Side chains at the interface of a minibinder and a FeoA-like domain

Target sequence: MKKTLAGLKPGQSGVVDGLTAAGAVKRHFLDMGITKGVRITVERIAPFGDPIAVRLRGYSLSLRRDEAAKIELEG

Starting binder sequence: SLEDKMKGYSSAELDKIAEESMEFLKDIDKFDKKFQEKFLENGKITSKVLDIKIKEGKLDKKYYKKFDKFIKKIKEFEEKLKNQ

In silico complex, binder last:
Amino acid sequence: MKKTLAGLKPGQSGVVDGLTAAGAVKRHFLDMGITKGVRITVERIAPFGDPIAVRLRGYSLSLRRDEAAKIELEG
Amino acid sequence: SLEDKMKGYSSAELDKIAEESMEFLKDIDKFDKKFQEKFLENGKITSKVLDIKIKEGKLDKKYYKKFDKFIKKIKEFEEKLKNQ
Repeated sequence: MKKTLAGLKPGQSGVVDGLTAAGAVKRHFLDMGITKGVRITVERIAPFGDPIAVRLRGYSLSLRRDEAAKIELEG
Repeated sequence: SLEDKMKGYSSAELDKIAEESMEFLKDIDKFDKKFQEKFLENGKITSKVLDIKIKEGKLDKKYYKKFDKFIKKIKEFEEKLKNQ
């Protein structure tokens, strides 16, 4: 099964392998610096697993769980 | 939906959610606006479910003070965000 950012726990990291988002959503991810080869670390996960705070490229940003599910990681 | 899932939660499960949420509120300012807004949205759904279950008498009364505290803190957080 393909690993995604939504499957990581706090403190875990992964390297972006691909995005299953399309169109404007994919462009938004790319604009935020979520591109193939970038390491993303999960910092905190709120109750119910959503939202998710992550860190990449020296900065933090928030993802909804359904956005994180569209970020495939190298296995 | 999250609301439908929570309607099936026990009093103890809802207590843990309320406690974890109130711990997040202690340093919620460290997170960006997108995080804070989604956290608030989920907190408001939780408050709604708690209100319904309390009116229906379906929750263990030993948790009522914590549930009331949670509901109050989520409302305070909502007002804080509206004033920014």

The target is a ferrous iron transporter FeoA-like domain-containing protein, and the binder is a helical minibinder of 84 residues. The site includes a target loop carrying A46, P47, F48, D50 and P51, the strand residues R44, I45, I52, A53 and S62, and the nearby charged residues R64 and E67. Every structure and outcome here is computed, and none comes from a binding measurement.

Each round mutates the binder that is the running best, beginning with the starting design. Mutations are carried forward only when the variant ranks higher.

Round 1. Problem: Binder F24, in helix 2, lies against target R44, I45, A46 and P47. How does F24W fare? Solution: It ranks lower. Tryptophan touches the same residues, but contacts shift elsewhere, and binder M6 leaves target F48. The larger ring may disturb how the binder sits on the loop.

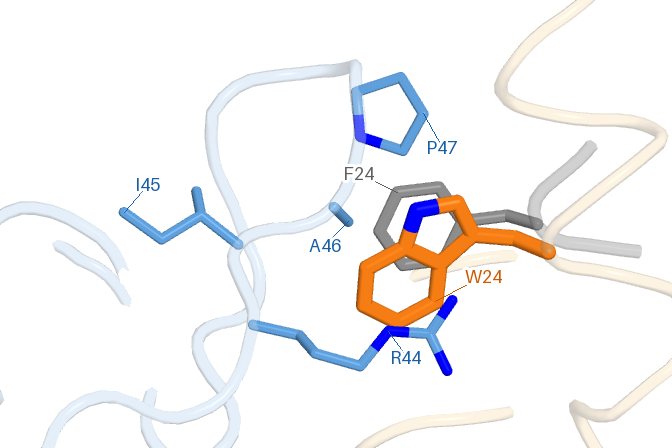
F24W, with the old side chain in gray, the new one in orange and target R44, I45, A46 and P47 in blue. The close-ups each come from a single predicted structure, whose polar contacts are dashed; the text counts only contacts that most of the models share.

Round 2. Problem: Binder K34, in helix 3, rests on target S62, hydrogen bonds to its backbone and forms a salt bridge with target E67. What does K34W do? Solution: The variant comes out far behind in the prediction and has no reliable placement on the target. A bulky, neutral ring probably cannot replace lysine's flexible reach and charged tip.

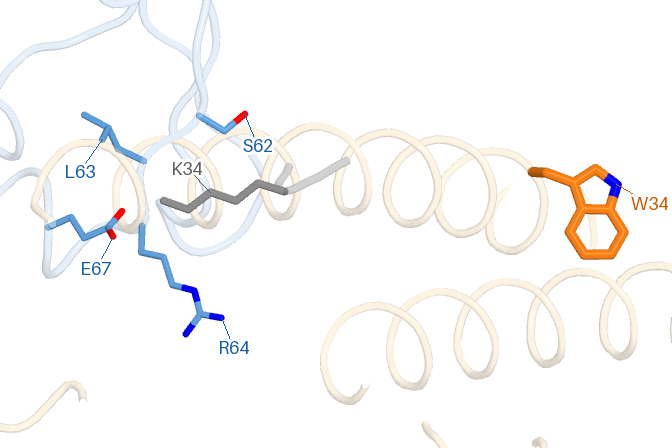
K34W overlaid on the earlier pose, with target S62, L63, R64 and E67.

Round 3. Problem: Binder F31, in the loop before helix 3, contacts target R44 and A53. Where does F31W rank? Solution: It ranks lower than the running best. Tryptophan keeps those partners, but neighboring binder D32 loses its hydrogen bonds to target S62, which suggests that the extra bulk displaces the binder's loop.

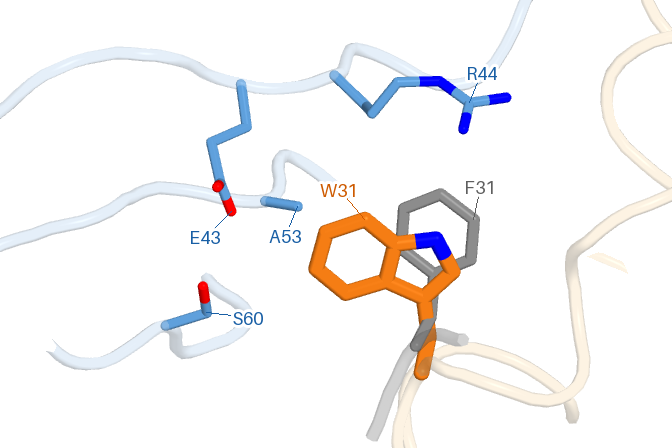
F31W beside target E43, R44, A53 and S60.

Round 4. Problem: In the same loop, binder D32 hydrogen bonds to both the backbone and the side chain of target S62. What follows from D32Q? Solution: The mutation is predicted to be very harmful, and the binding arrangement becomes uncertain. Glutamine can form hydrogen bonds too, so aspartate's particular length and charge probably matter here.

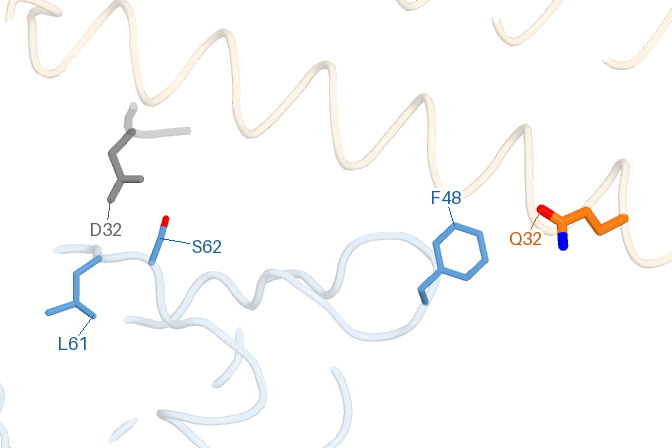
D32Q overlaid on the earlier pose, with target F48, L61 and S62.

Round 5. Problem: The binder's own I52, in helix 3, makes no consistent contact with the target. How does I52E compare? Solution: It ranks higher and becomes the running best. The glutamate has no consistent target contact either, but binder F39 moves from target P47 to A46 and F48, and binder N42 also reaches that phenylalanine. The effect may be indirect, since contacts at the mutated position do not explain it.

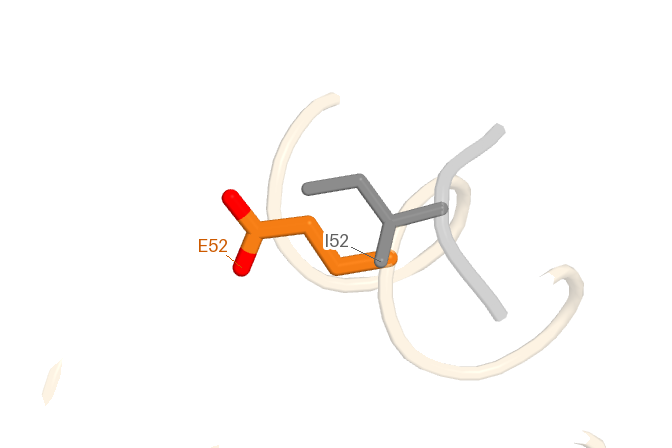
The binder's I52E, with no target residue near enough to be drawn.

Round 6. Problem: Binder K38, in helix 3, lies against target D50 and P51 and forms a salt bridge with the aspartate. What is the effect of K38D? Solution: It underperforms badly in silico, and no dependable complex emerges. A likely cause is repulsion between the new carboxylate and target D50.

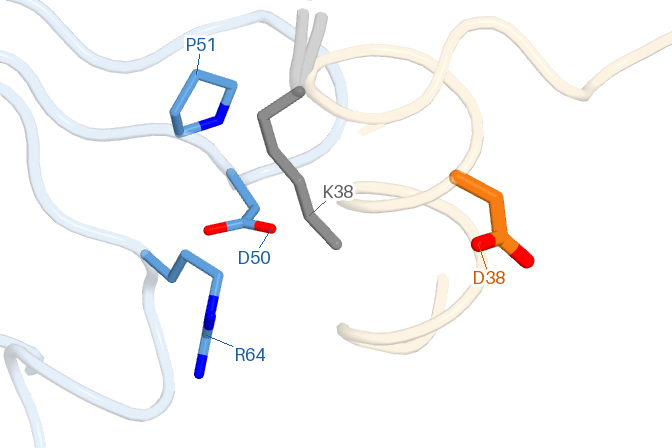
K38D overlaid on the earlier pose, with target D50, P51 and R64.

Round 7. Problem: In binder helix 2, D15 has no lasting target contact, while F24 touches target R44, A46 and P47. How do D15A and F24M fare together? Solution: The pair comes out far ahead in the prediction, and both mutations join the running best. Methionine keeps the ring's partners, and alanine still has none. A flexible nonpolar chain may fit this surface better, and alanine may stabilize the helix, but neither mutation can be credited alone.

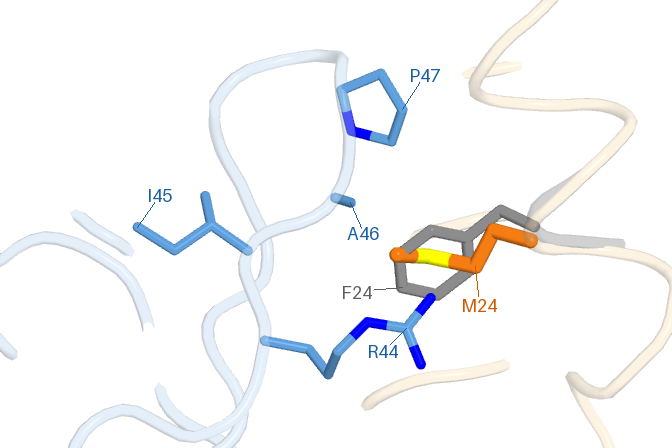
F24M beside target R44, I45, A46 and P47.

Round 8. Problem: Binder E20, in helix 2, contacts target P47, and binder M24 covers target R44, A46 and P47. What happens with E20V and M24Q? Solution: The variant ranks lower. Valine still touches target P47, while glutamine gains hydrogen bonds to target R44 and the I45 backbone but leaves A46 and P47. Binder F39 and N42 also lose target F48. The new bonds may not repay the lost packing, though either mutation could be responsible.

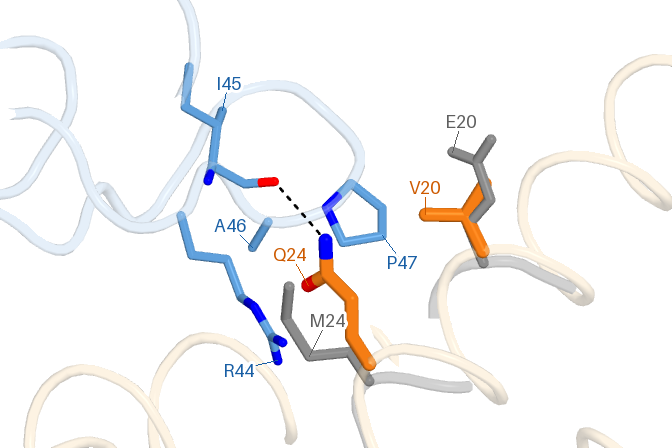
M24Q and E20V with target R44, I45, A46 and P47.

Round 9. Problem: Binder K34 engages target S62 and E67, while sitting near the like charge of target R64. How does K34H perform? Solution: It ranks far lower, and the binder cannot be placed with confidence. Histidine is shorter and mostly neutral, so losing lysine's bonds probably outweighs any relief from repulsion.

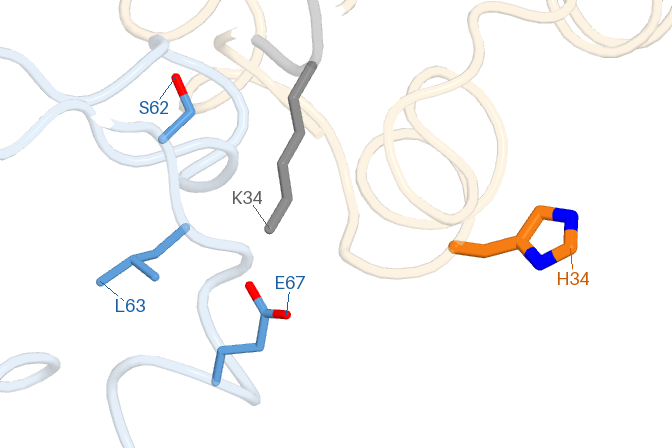
K34H overlaid on the earlier pose, with target S62, L63 and E67.

Round 10. Problem: Binder K38 pairs with target D50 and rests against target P51. What does K38L do? Solution: It is predicted to be very harmful and yields no trustworthy pose. Leucine cannot form the salt bridge, and its branched, nonpolar bulk may fit poorly among the nearby target charges. Without a pose, the cause stays open.

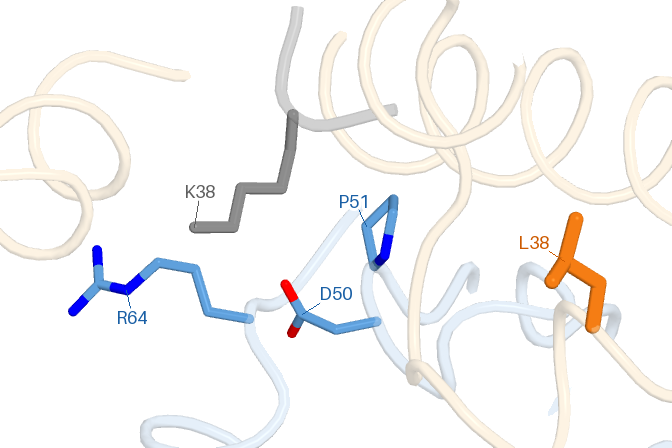
K38L overlaid on the earlier pose, with target D50, P51 and R64.

Round 11. Problem: Binder M6, in helix 1, contacts target F48, and binder S21, in helix 2, grazes target P47 and F48. Where does the combination of M6L and S21G rank? Solution: It ranks far below the running best. Leucine has no consistent target contact, and glycine only brushes target P47. Binder L2 and T46 now reach target F48, but binder D32 loses its bond to the target S62 backbone. Leucine may lack the reach and glycine may loosen the helix, but their effects cannot be separated.

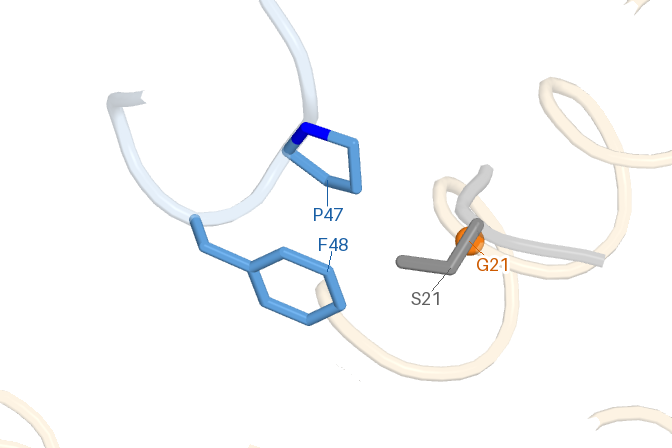
S21G beside target P47 and F48.

Round 12. Problem: Binder D32 hydrogen bonds to target S62. How does D32T fare? Solution: It comes out far behind in the prediction, with no settled binding arrangement. Both glutamine and threonine now fall short here, suggesting that polarity alone is not enough and that the serine is best met by aspartate's carboxylate.

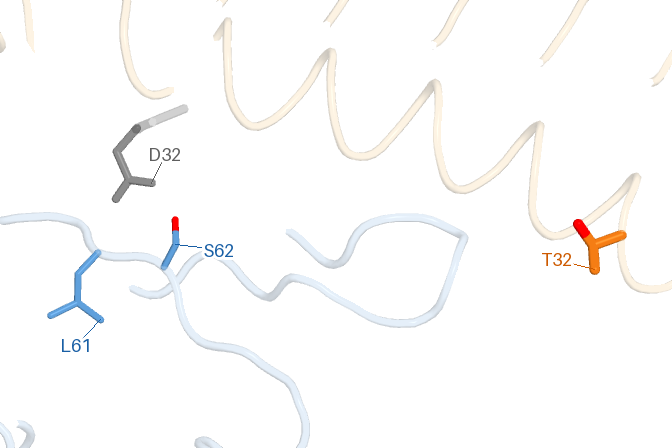
D32T overlaid on the earlier pose, with target L61 and S62.

Round 13. Problem: Binder M24 lies on target R44, A46 and P47, and binder K34 bonds to target S62 and E67. What follows from M24K with K34N? Solution: The pair strongly underperforms in silico. The new lysine gives up methionine's packing and brings a positive charge near target R44. Asparagine hydrogen bonds to target S62 but forms no salt bridge, and binder D32 loses its own bonds to that serine. Either mutation could account for the drop.

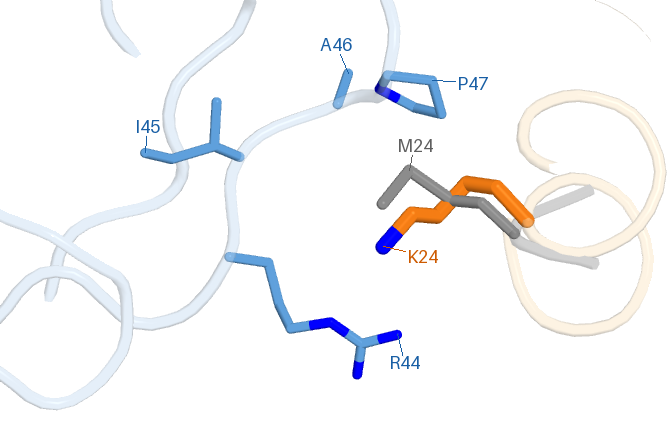
M24K beside target R44, I45, A46 and P47.

Round 14. Problem: Binder F31 still contacts target R44 and A53. How does F31W perform on the present running best? Solution: It ranks far lower. Tryptophan keeps both contacts and adds target E43, so the contacts do not explain the result. Together with round 3, it suggests that the larger ring fits this position poorly.

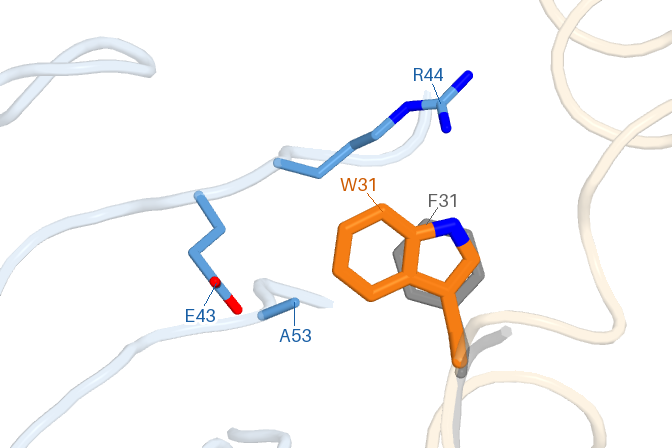
F31W beside target E43, R44 and A53.

Round 15. Problem: Binder F39, in helix 3, sits against target A46 and F48. What is the effect of F39W? Solution: It is predicted to be very harmful. Tryptophan only skims target A46, P47 and P51, and the salt bridges from binder K34 to target E67 and from binder K38 to target D50 disappear. The bigger ring probably keeps helix 3 from seating closely.

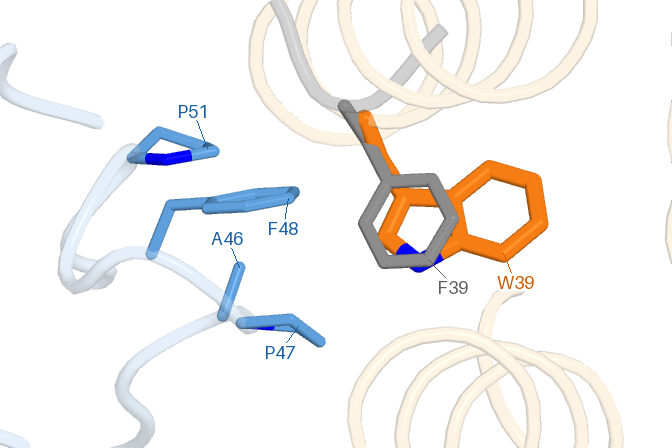
F39W beside target A46, P47, F48 and P51.

Round 16. Problem: Binder K38 touches target D50 and P51, with a salt bridge to the former. How does K38A compare? Solution: It outperforms the running best in silico and is carried forward. Alanine nestles against target P51 and R64, and binder E41 gains a salt bridge with that arginine. Lysine's own salt bridge is therefore dispensable. A small, neutral side chain may leave room for target R64 while avoiding aspartate's charge and leucine's bulk.

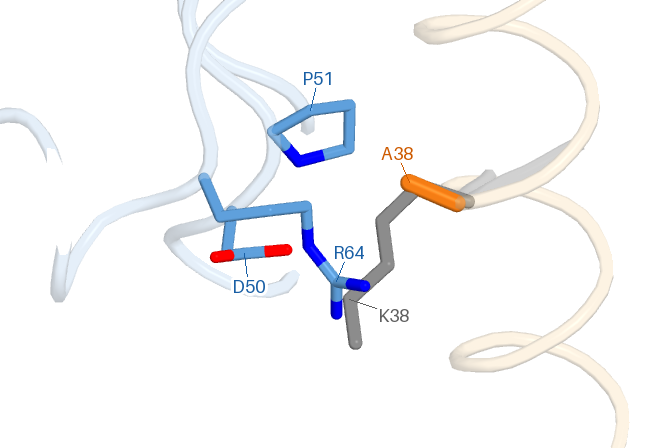
K38A beside target D50, P51 and R64.

Round 17. Problem: Binder S21 makes only glancing contact with target P47 and F48. What does S21Y do? Solution: The variant ranks far lower, and its position on the target is unresolved. There is probably too little space between helix 2 and the target loop for a tyrosine ring.

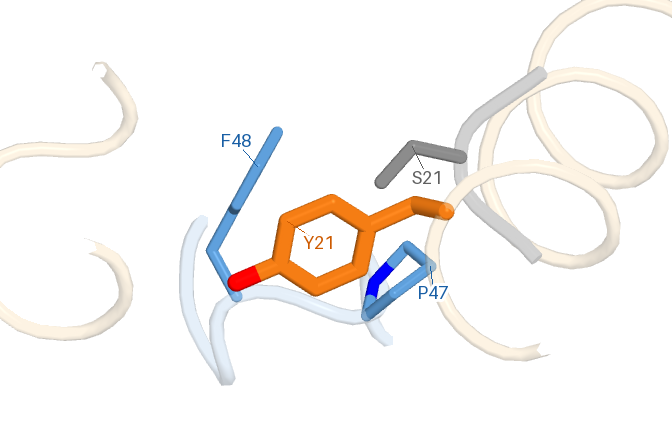
S21Y overlaid on the earlier pose, with target P47 and F48.

Round 18. Problem: Binder E20 rests on target P47, and binder A38 on target P51 and R64. How do E20Y and A38Q fare together? Solution: They come out far behind in the prediction. Tyrosine keeps target P47 and hydrogen bonds to the target I45 backbone, while glutamine keeps target P51 and hydrogen bonds to target R64. However, binder I17 leaves target P47, binder F39 leaves target A46, and binder N42 loses a bond to target D50. One or both larger side chains may be displacing established contacts.

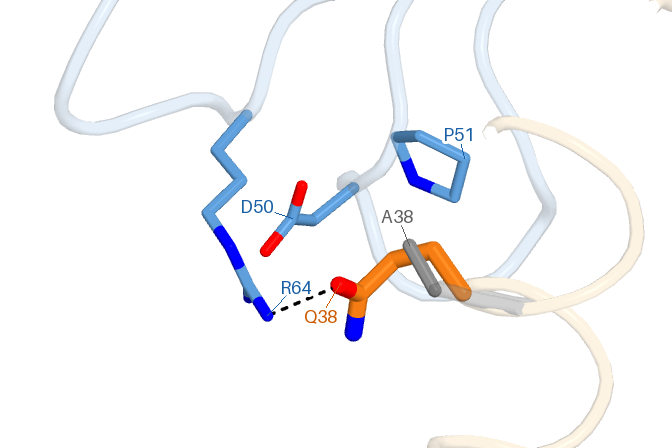
A38Q beside target D50, P51 and R64.

The overall best is the design from round 16, which carries D15A, F24M, K38A and I52E. It ranks far higher than the start, and its interface is predicted with confidence.

Final binder sequence: SLEDKMKGYSSAELAKIAEESMEMLKDIDKFDKKFQEAFLENGKITSKVLDEKIKEGKLDKKYYKKFDKFIKKIKEFEEKLKNQ

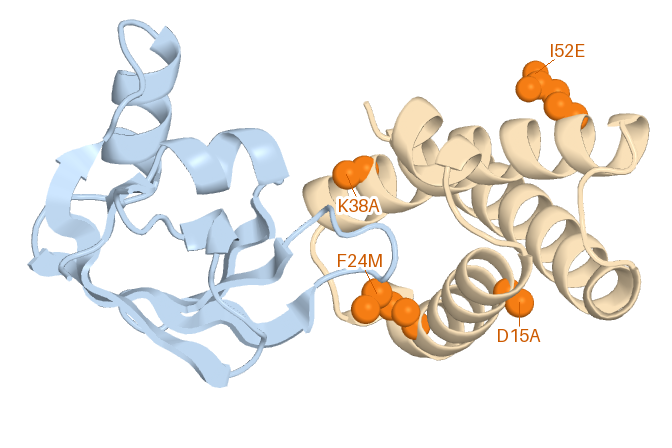
The final complex, with the target in pale blue, the binder in pale orange and side chains that differ from the start as orange spheres.

The predictions favor a closely fitted, mostly nonpolar surface around target A46, P47 and F48, supplied by binder M6, I17, M24, F39 and F70. Methionine is the preferred choice at binder position 24, although its gain comes only in company with D15A. Binder F31 covers target R44 and A53, and binder F35, never varied here, spans target A46, P51, I52, A53 and S62.

On the polar side, they favor aspartate at binder position 32 for target S62, and lysine at binder position 34 for target S62 and E67. A small alanine at binder position 38 suits target P51 and R64. Binder D27 pairs with target R44, binder E41 with target R64, and binder N42 hydrogen bonds to target D50 and R64, though no round tests these positions.

The predictions disfavor tryptophan at binder positions 24, 31 and 39, tyrosine at 21, aspartate or leucine at 38, and every tested replacement of binder D32 or K34. Variants that gain hydrogen bonds while giving up packing on the target loop also rank lower.